The target is the endolytic peptidoglycan transglycosylase RlpA from Betaproteobacteria: MSWRAALLAAALVAACGSAPQKGGYYKDDGPQANPPGNLSSIPDAAPRSEALHRYANRPYEVFGKKYVPLAKVQPFHQRGVASWYGKRFHGQKTASGEPYDMYAMSAAHPILPIPSYARVTHVKSGKQVVVRINDRGPFHANRIIDLSYAAANRLGLIGSGSGDVEVDAIVPGARAGL

The starting design is a 68-residue minibinder: SDMEEFFIFKALLAIRLVREFDFTPEQKEEIRELAMEMIEKAGGDLEKMNAYMDRIMELIKKFKEENQ

This is the structural model for those sequences.
Amino acid sequence: MSWRAALLAAALVAACGSAPQKGGYYKDDGPQANPPGNLSSIPDAAPRSEALHRYANRPYEVFGKKYVPLAKVQPFHQRGVASWYGKRFHGQKTASGEPYDMYAMSAAHPILPIPSYARVTHVKSGKQVVVRINDRGPFHANRIIDLSYAAANRLGLIGSGSGDVEVDAIVPGARAGL
Amino acid sequence: SDMEEFFIFKALLAIRLVREFDFTPEQKEEIRELAMEMIEKAGGDLEKMNAYMDRIMELIKKFKEENQ
């Protein structure tokens, strides 16, 4: 048996045996006690052409709903509610197998290619951030994207826990600094 | 292999779902017991492990529906 498969099976067991915690933004989630002092200087993700992840871009099903990720990086626009996830998830593997880094400009999306890049605009404030899509979700109804803590901070969403956003896929190499 | 990659992705999804949603302690224990059974009885056989993961995903769906 692959040691990768064995490790993930054990991680699933551990996730089910964790002490129950009820979250706030997600219950018992939030910033670390001593966040770095340079949060405002964290740069946007830098779009580039990357090979698509082999298994994270295949069709999948959650709660009886089928998701079909986009077959390639292409123009895409979506409006809806963003949420964010913080320290409770920090260091845990995303759906692509990368560790979630709450201080990187990243996000989870149900169907955007992994990896790919999107500009997220907070509708009320006009604030924007470019994020790297490296995870799947959210799977809550009426949520279209889960932002990293750093990305949510850039958009001013930490206090509210959520906000109305527009998500626009970025196609690297069009006019960006290739 | 393709079978290993299917298992890995489904396991990562299951872990995220258990972390993202508020399942009861009893529901989590049922999921945990099925995952333990998978390790005990299917360890070393990716086809059987994938069949167990499909059962785990169905159990998670059942509990999500019960909690609605």

The site combines a greasy helix near the target's N-terminus with a surface of strands and loops that presents Tyr60, Phe63, Phe139 and several charged residues. The binder's first helix touches both parts, its second lies along the target helix, and its third reaches the target's Leu12 and Phe63. The structures and outcomes here are computed rather than measured, so read every effect on binding as a prediction. Each step mutates the working design, meaning the best so far, and is judged against it.

Step 1 is V18R, replacing a first-helix valine that rests against the target's Ala15 and Cys16. The predicted effect is reduced affinity. Arg18 only grazes target Arg88, and although binder Arg19 gains a backbone hydrogen bond to that residue, this probably cannot repay the lost nonpolar packing. Valine stays.

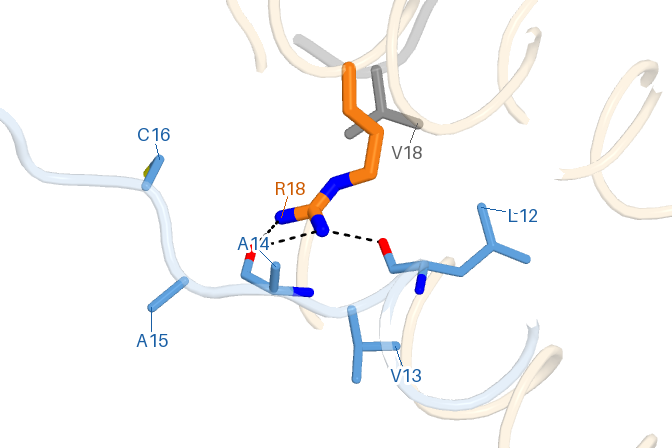
V18R beside target Ala15 and Cys16, with the old side chain gray, the new one orange and target residues blue. Dashes in these pictures mark polar contacts in a single prediction; the text goes by what most predictions agree on, which may be fewer bonds.

Step 2 combines F9I, E20I, R32P and M38L. Phe9 nestles among the target's Ala56, Tyr60, Ala95 and Arg136, Glu20 hydrogen-bonds to its Phe139 backbone and His140, and Arg32 and Met38 lean on its helix. With these mutations, the modeled interaction is severely undermined, and all are dropped. No reliable bound arrangement emerges. Proline inside a helix is a natural suspect, but its effect is not isolated.

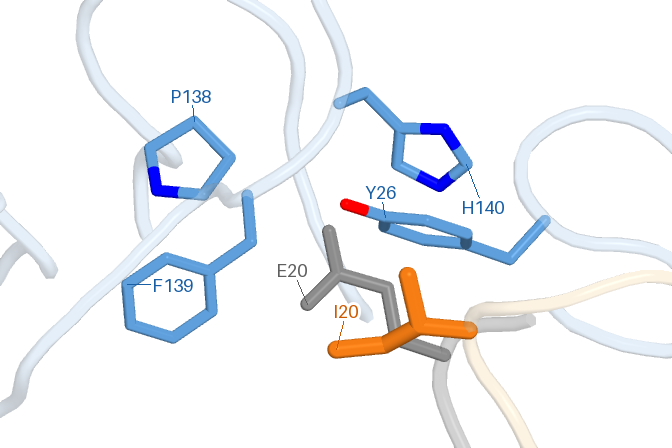
E20I near target Phe139 and His140, with the variant laid onto the earlier design's pose.

Step 3, F7D, removes a first-helix ring that touches target Ala5. The variant looks like neither a better nor a worse binder in the prediction, so Phe7 remains. Asp7 finds no steady partner and nearby salt bridges disappear, while binder Met49 picks up target Ala5. The ring's contact seems dispensable.

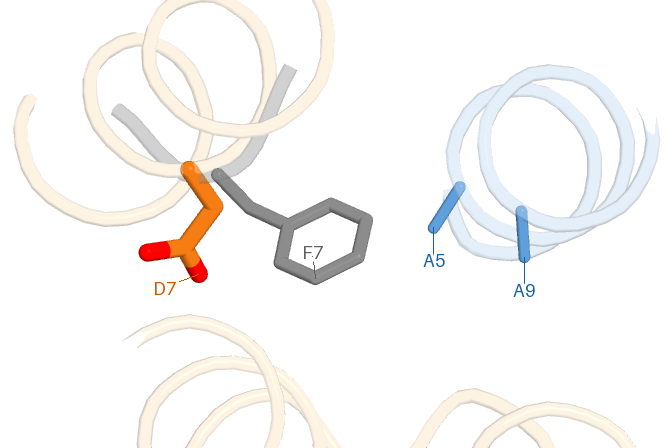
F7D with target Ala5 and Ala9.

Step 4 tries I15L, where the first helix meets the target's Ala11 and Leu12. The prediction reads as affinity-neutral, and isoleucine stays. Leucine covers the same residues, as one might expect from an equally large, equally greasy side chain.

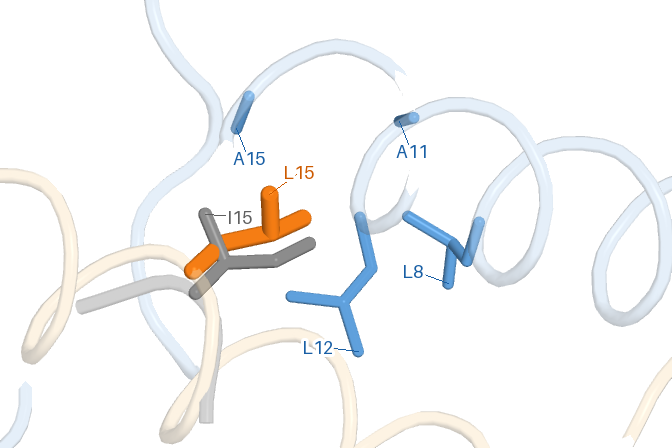
I15L facing target Ala11 and Leu12.

Step 5 is R32K, at a second-helix arginine lying across target Val13 and Cys16. The swap leaves the computed interaction essentially undisturbed and is not kept. Lysine holds the same contacts, suggesting that the hydrocarbon stem the two residues share is what counts.

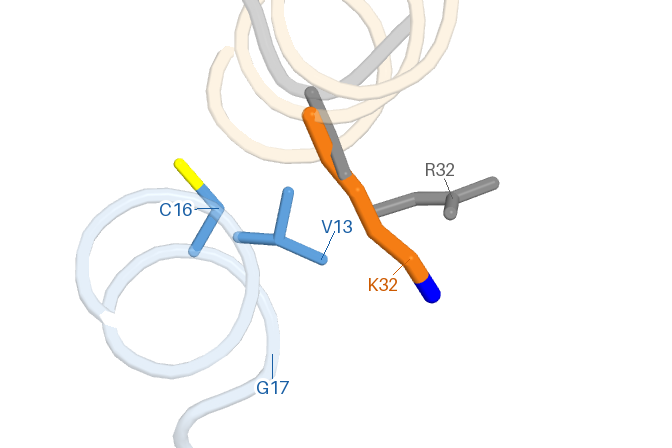
R32K alongside target Val13 and Cys16.

Step 6, L13W, changes a first-helix leucine tucked against target Tyr60 and Phe139. This variant is predicted to be a far worse binder than the working design and is discarded. It cannot be placed on the target with confidence, plausibly because tryptophan is too bulky for the space beside those rings.

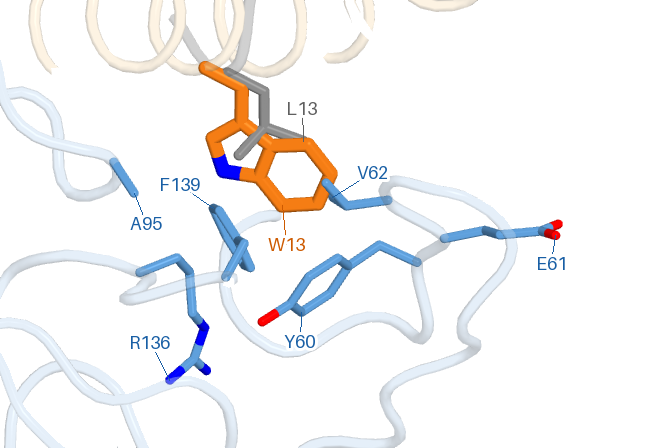
L13W among target Tyr60, Val62 and Phe139.

Step 7 makes D22P in the loop after the first helix, where aspartate just brushes target Gln21. The mutation registers as affinity-enhancing in the model and joins the working design. The contacts do not explain this: Pro22 has no steady partner, and binder Glu20 and Phe21 lose some of theirs. Proline may help by stiffening the turn between helices.

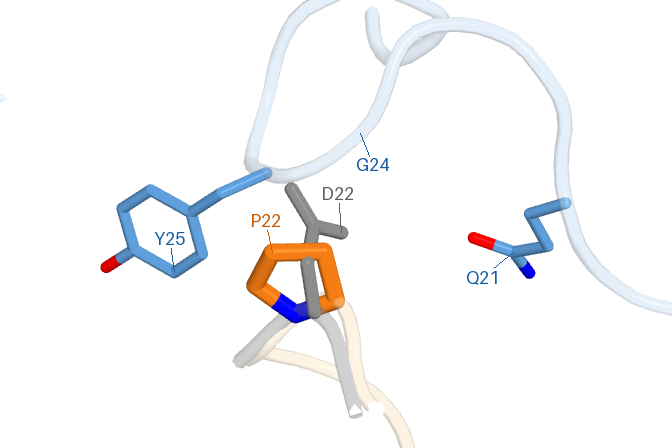
D22P near target Gln21, Gly24 and Tyr25.

Step 8 is I39Y, at a second-helix isoleucine sitting on target Ala9. Because of it, the predicted interaction weakens, so Ile39 stays. Tyrosine reaches target Ala6 as well as Ala9, but binder Met53 loses target Leu12. The larger ring may nudge the helices out of their close fit.

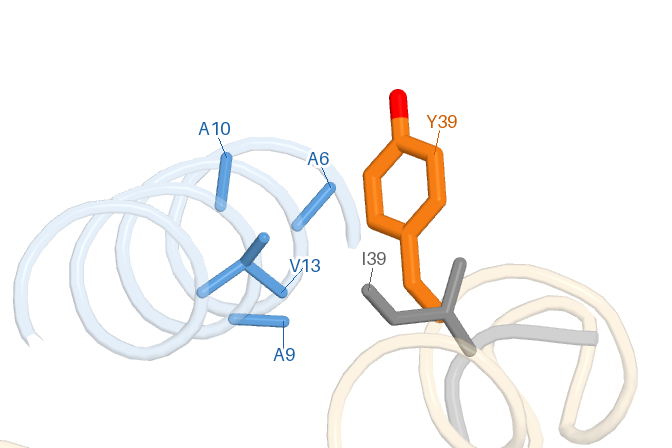
I39Y against target Ala6 and Ala9.

Step 9, R19E, reverses the charge of a first-helix arginine that hydrogen-bonds to target Gln92 and makes a backbone hydrogen bond with target Arg88. The modeled variant looks like a much poorer binder and is set aside. Glu19 forms a salt bridge with the target's Arg88 and touches its Tyr26 and Phe89, but the binder shifts, losing contacts with target Arg4 and Ala5. The new charge pair apparently comes at the expense of the wider fit.

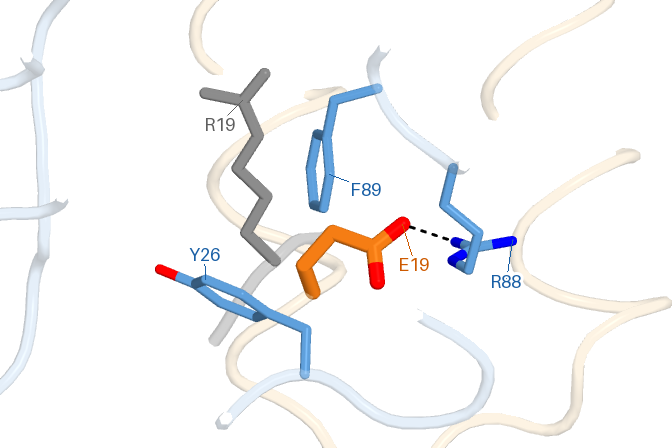
R19E with target Tyr26, Arg88 and Phe89, the old binder laid onto the new pose.

Step 10 brings K64H to the third helix, where lysine lies against target Phe63. The computed verdict is enhanced affinity, and His64 is carried forward. Histidine touches the same residue, and binder Phe21 regains target Phe139. A compact ring may suit this aromatic patch better than a flexible lysine.

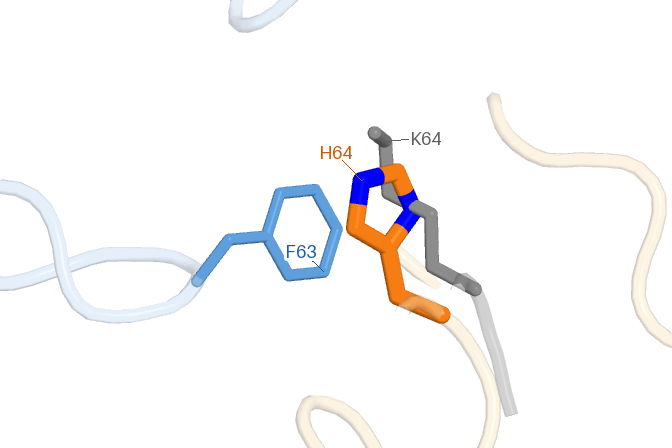
K64H next to target Phe63.

Step 11 is I15T, again at the isoleucine covering target Ala11 and Leu12. The mutation undermines the modeled interaction, and the working design is unchanged. Threonine only skims the target's Ala11, Leu12 and Ala15, and the binder's own Ala11 loses target Leu8. In this background, at least, a smaller and more polar side chain seems to loosen useful packing.

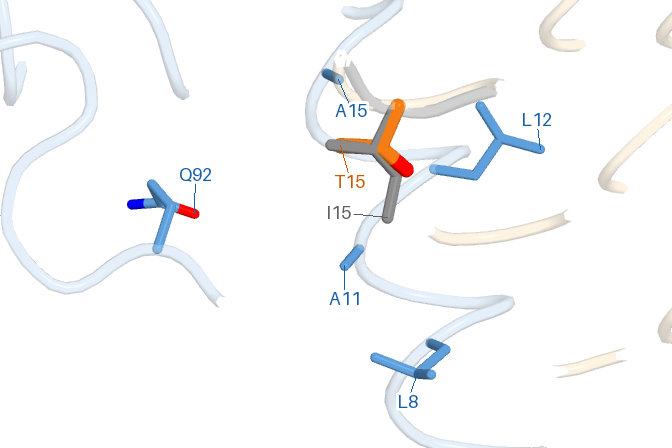
I15T opposite target Ala11, Leu12 and Ala15.

Step 12 combines D2Y, E5Q, I15Y and I31A. Asp2 and Glu5 form salt bridges with target Arg54 and Arg4 respectively, Ile15 covers target Ala11 and Leu12, and Ile31 meets target Cys16. The variant looks like a far weaker binder in the model and is dropped. Both bridges vanish, Tyr15 settles on target Ala11 and Ala15, and Ala31 scarcely reaches the cysteine. Lost charge pairing and altered packing could each contribute.

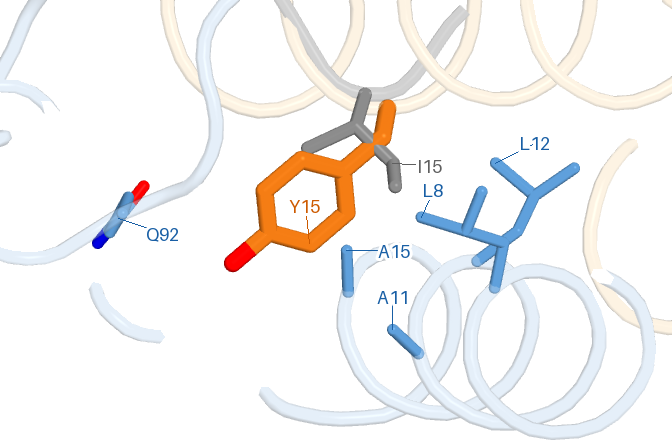
I15Y with target Ala11, Leu12, Ala15 and Gln92.

Step 13 combines E5D, F6K, I15T and I60L. Glu5 pairs with the target's Arg4, Phe6 rests on its Tyr55 and Arg58, Ile15 on its Ala11 and Leu12, and Ile60 on its Phe63. Together the mutations reinforce the predicted interaction, and all four enter the working design.

Asp5 now forms salt bridges with target Arg54 and Arg58, and binder Ile8 and Phe9 gain contact with target Tyr55. Lys6, Thr15 and Leu60 make only glancing contact. The new charge pairing is an appealing explanation, but no single mutation can take the credit. Notice that I15T, unfavorable alone, travels along with the group.

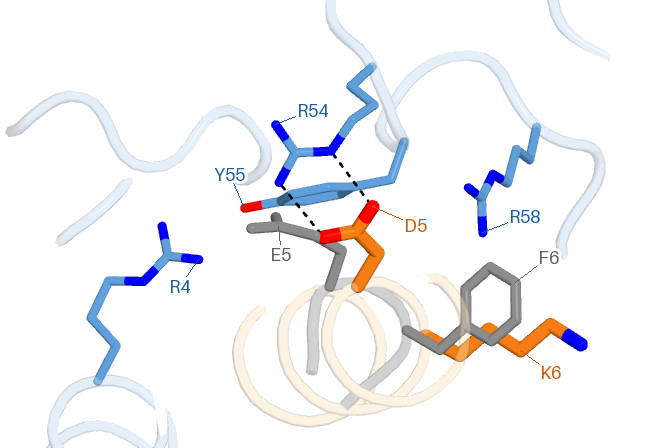
E5D and F6K among target Arg4, Arg54, Tyr55 and Arg58.

Step 14 applies D5Q, L13H, E20Q and M53R. Asp5 holds those new salt bridges, Leu13 touches the target's Tyr60 and Phe139, Glu20 its loop from Pro138 to His140, and Met53 its Leu12. The expected effect is sharply reduced affinity, and the set is rejected. There is no trustworthy pose to inspect, though removing charge pairs while putting polar groups at greasy contacts could well be responsible.

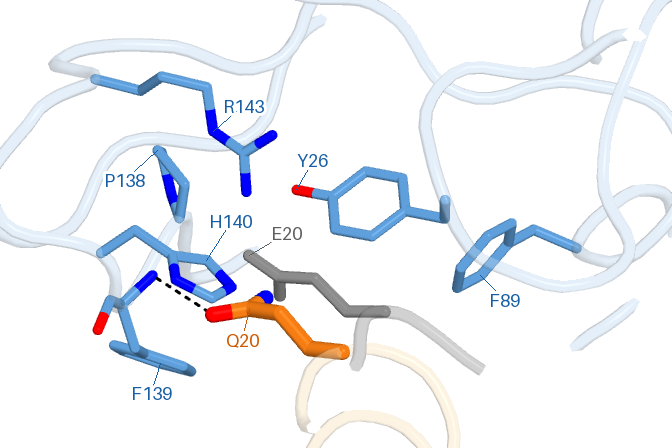
E20Q near target Pro138, Phe139 and His140.

Step 15 tries T15M, P22D, K28M and H64R. Thr15 skims the target helix, Pro22 by now touches target Gln21, Lys28 lies on target Cys16 near the like-charged Arg88, and His64 meets target Phe63. The variant is predicted to bind about as well as the working design, which stays. Met15 covers target Ala11 and Leu12, Asp22 pairs with target Arg88, and Met28 and Arg64 keep their predecessors' packing partners. Any gains may be offset by giving up Pro22 and His64, each helpful when introduced.

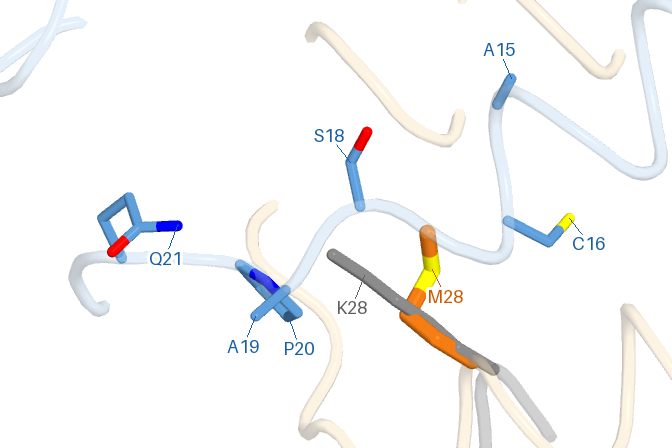
K28M beside target Cys16, Ala19 and Pro20.

Step 16, T15I, puts isoleucine back where threonine brushes target Ala11, Leu12 and Ala15. The model marks it as affinity-neutral, so Thr15 remains. Packing against target Ala11 and Leu12 returns, but binder Leu12 loses target Thr94, and binder Arg19 and Glu20 give up hydrogen bonds. Set beside step 11, this suggests that the value of isoleucine here depends on the rest of the sequence.

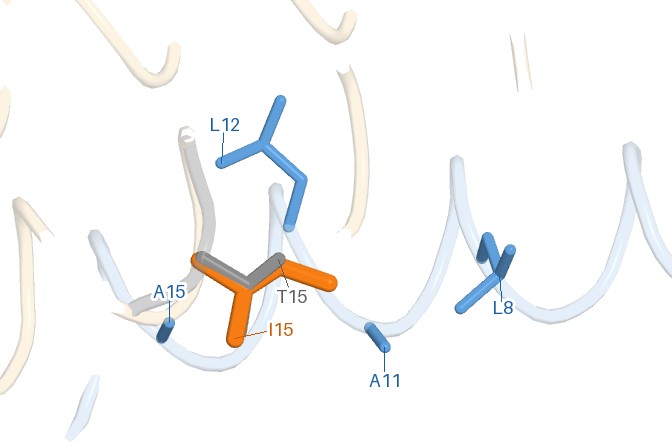
T15I facing target Leu8, Ala11, Leu12 and Ala15.

Step 17 combines I8N, L12M, E20L and K28V. Ile8 touches the target's Leu8 and Tyr55, binder Leu12 its Leu8 and Lys93 through Ala95, and Lys28 its Cys16, while Glu20 hydrogen-bonds to its Phe139 backbone. These changes greatly weaken the computed interaction, and none is kept. Asn8 and Val28 retain the old packing partners, but Met12 loses target Lys93 and Thr94, and Leu20 moves to target Tyr25, Tyr26 and Phe89. The cost may be spread along the first helix.

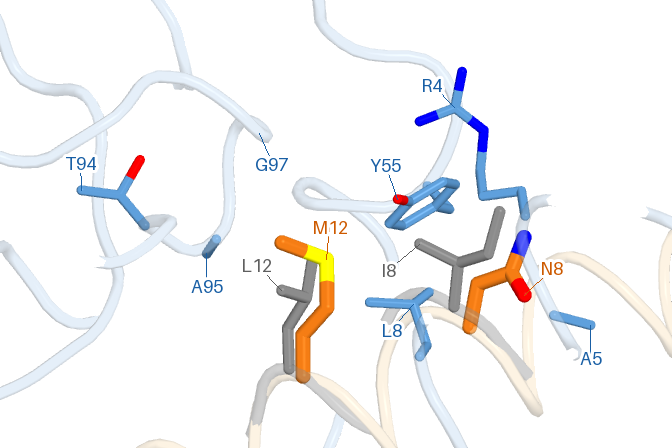
L12M and I8N with target Leu8, Tyr55, Thr94 and Ala95.

Step 18 is F9E, at the first-helix ring surrounded by target Tyr55, Ala56, Tyr60, Ala95 and Arg136. The variant looks like a worse binder in the prediction, so Phe9 stays. Glu9 only grazes the target's Tyr55, Arg58, Pro59 and Tyr60, and binder Leu13 loses Tyr60. A carboxylate probably cannot fill this largely nonpolar pocket, even with arginines nearby.

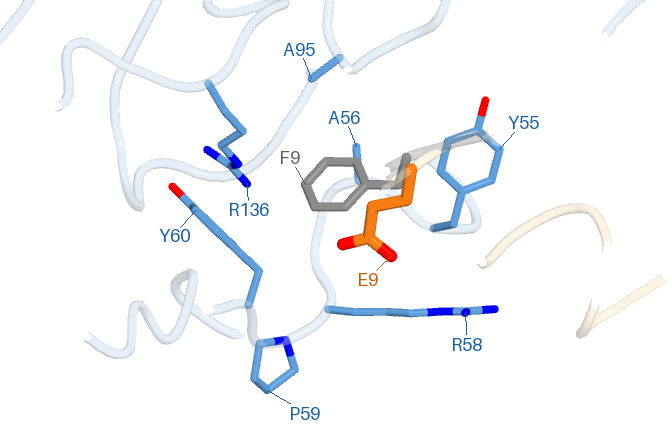
F9E among target Tyr55, Arg58, Tyr60 and Arg136.

The best design overall is the one from step 13, carrying E5D, F6K, I15T, D22P, I60L and K64H. It is predicted to bind far better than the start, with a confidently modeled interface. Its sequence is: SDMEDKFIFKALLATRLVREFPFTPEQKEEIRELAMEMIEKAGGDLEKMNAYMDRIMELLKKFHEENQ

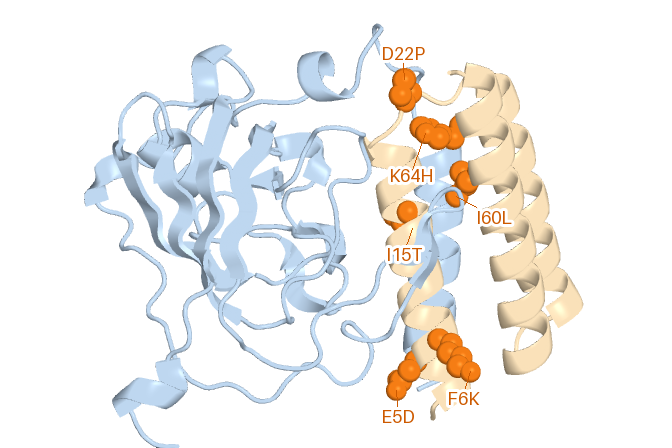
The whole final complex, with the target pale blue, the binder pale orange and side chains that differ from the start as orange spheres.

For this target, the predictions favor a first helix with a closely fitted nonpolar face: an aromatic ring at binder position 9, leucine at 13 against target Tyr60 and Phe139, and a small hydrophobe at 18. Binder Ile8 and Leu12 extend that face, though neither is changed alone. Polar contacts accompany it, with Asp5 pairing with target Arg54 and Arg58, Arg19 bonding to target Gln92, and Glu20 to the target's Phe139 backbone. Binder Arg16 bridges to target Asp135 and Asp146, but its importance is untested.

Beyond that helix, the predictions favor proline in the loop at 22, isoleucine over tyrosine at 39, and histidine over lysine at 64, beside target Phe63. There is some freedom at 7, at 32 for lysine, and at 15, where isoleucine and leucine are interchangeable in the starting design and threonine's effect depends on context. They argue against extra bulk at 13 or 39, charge at 9 or 18, and charge reversal at 19, where even a new salt bridge comes with a large loss in predicted binding.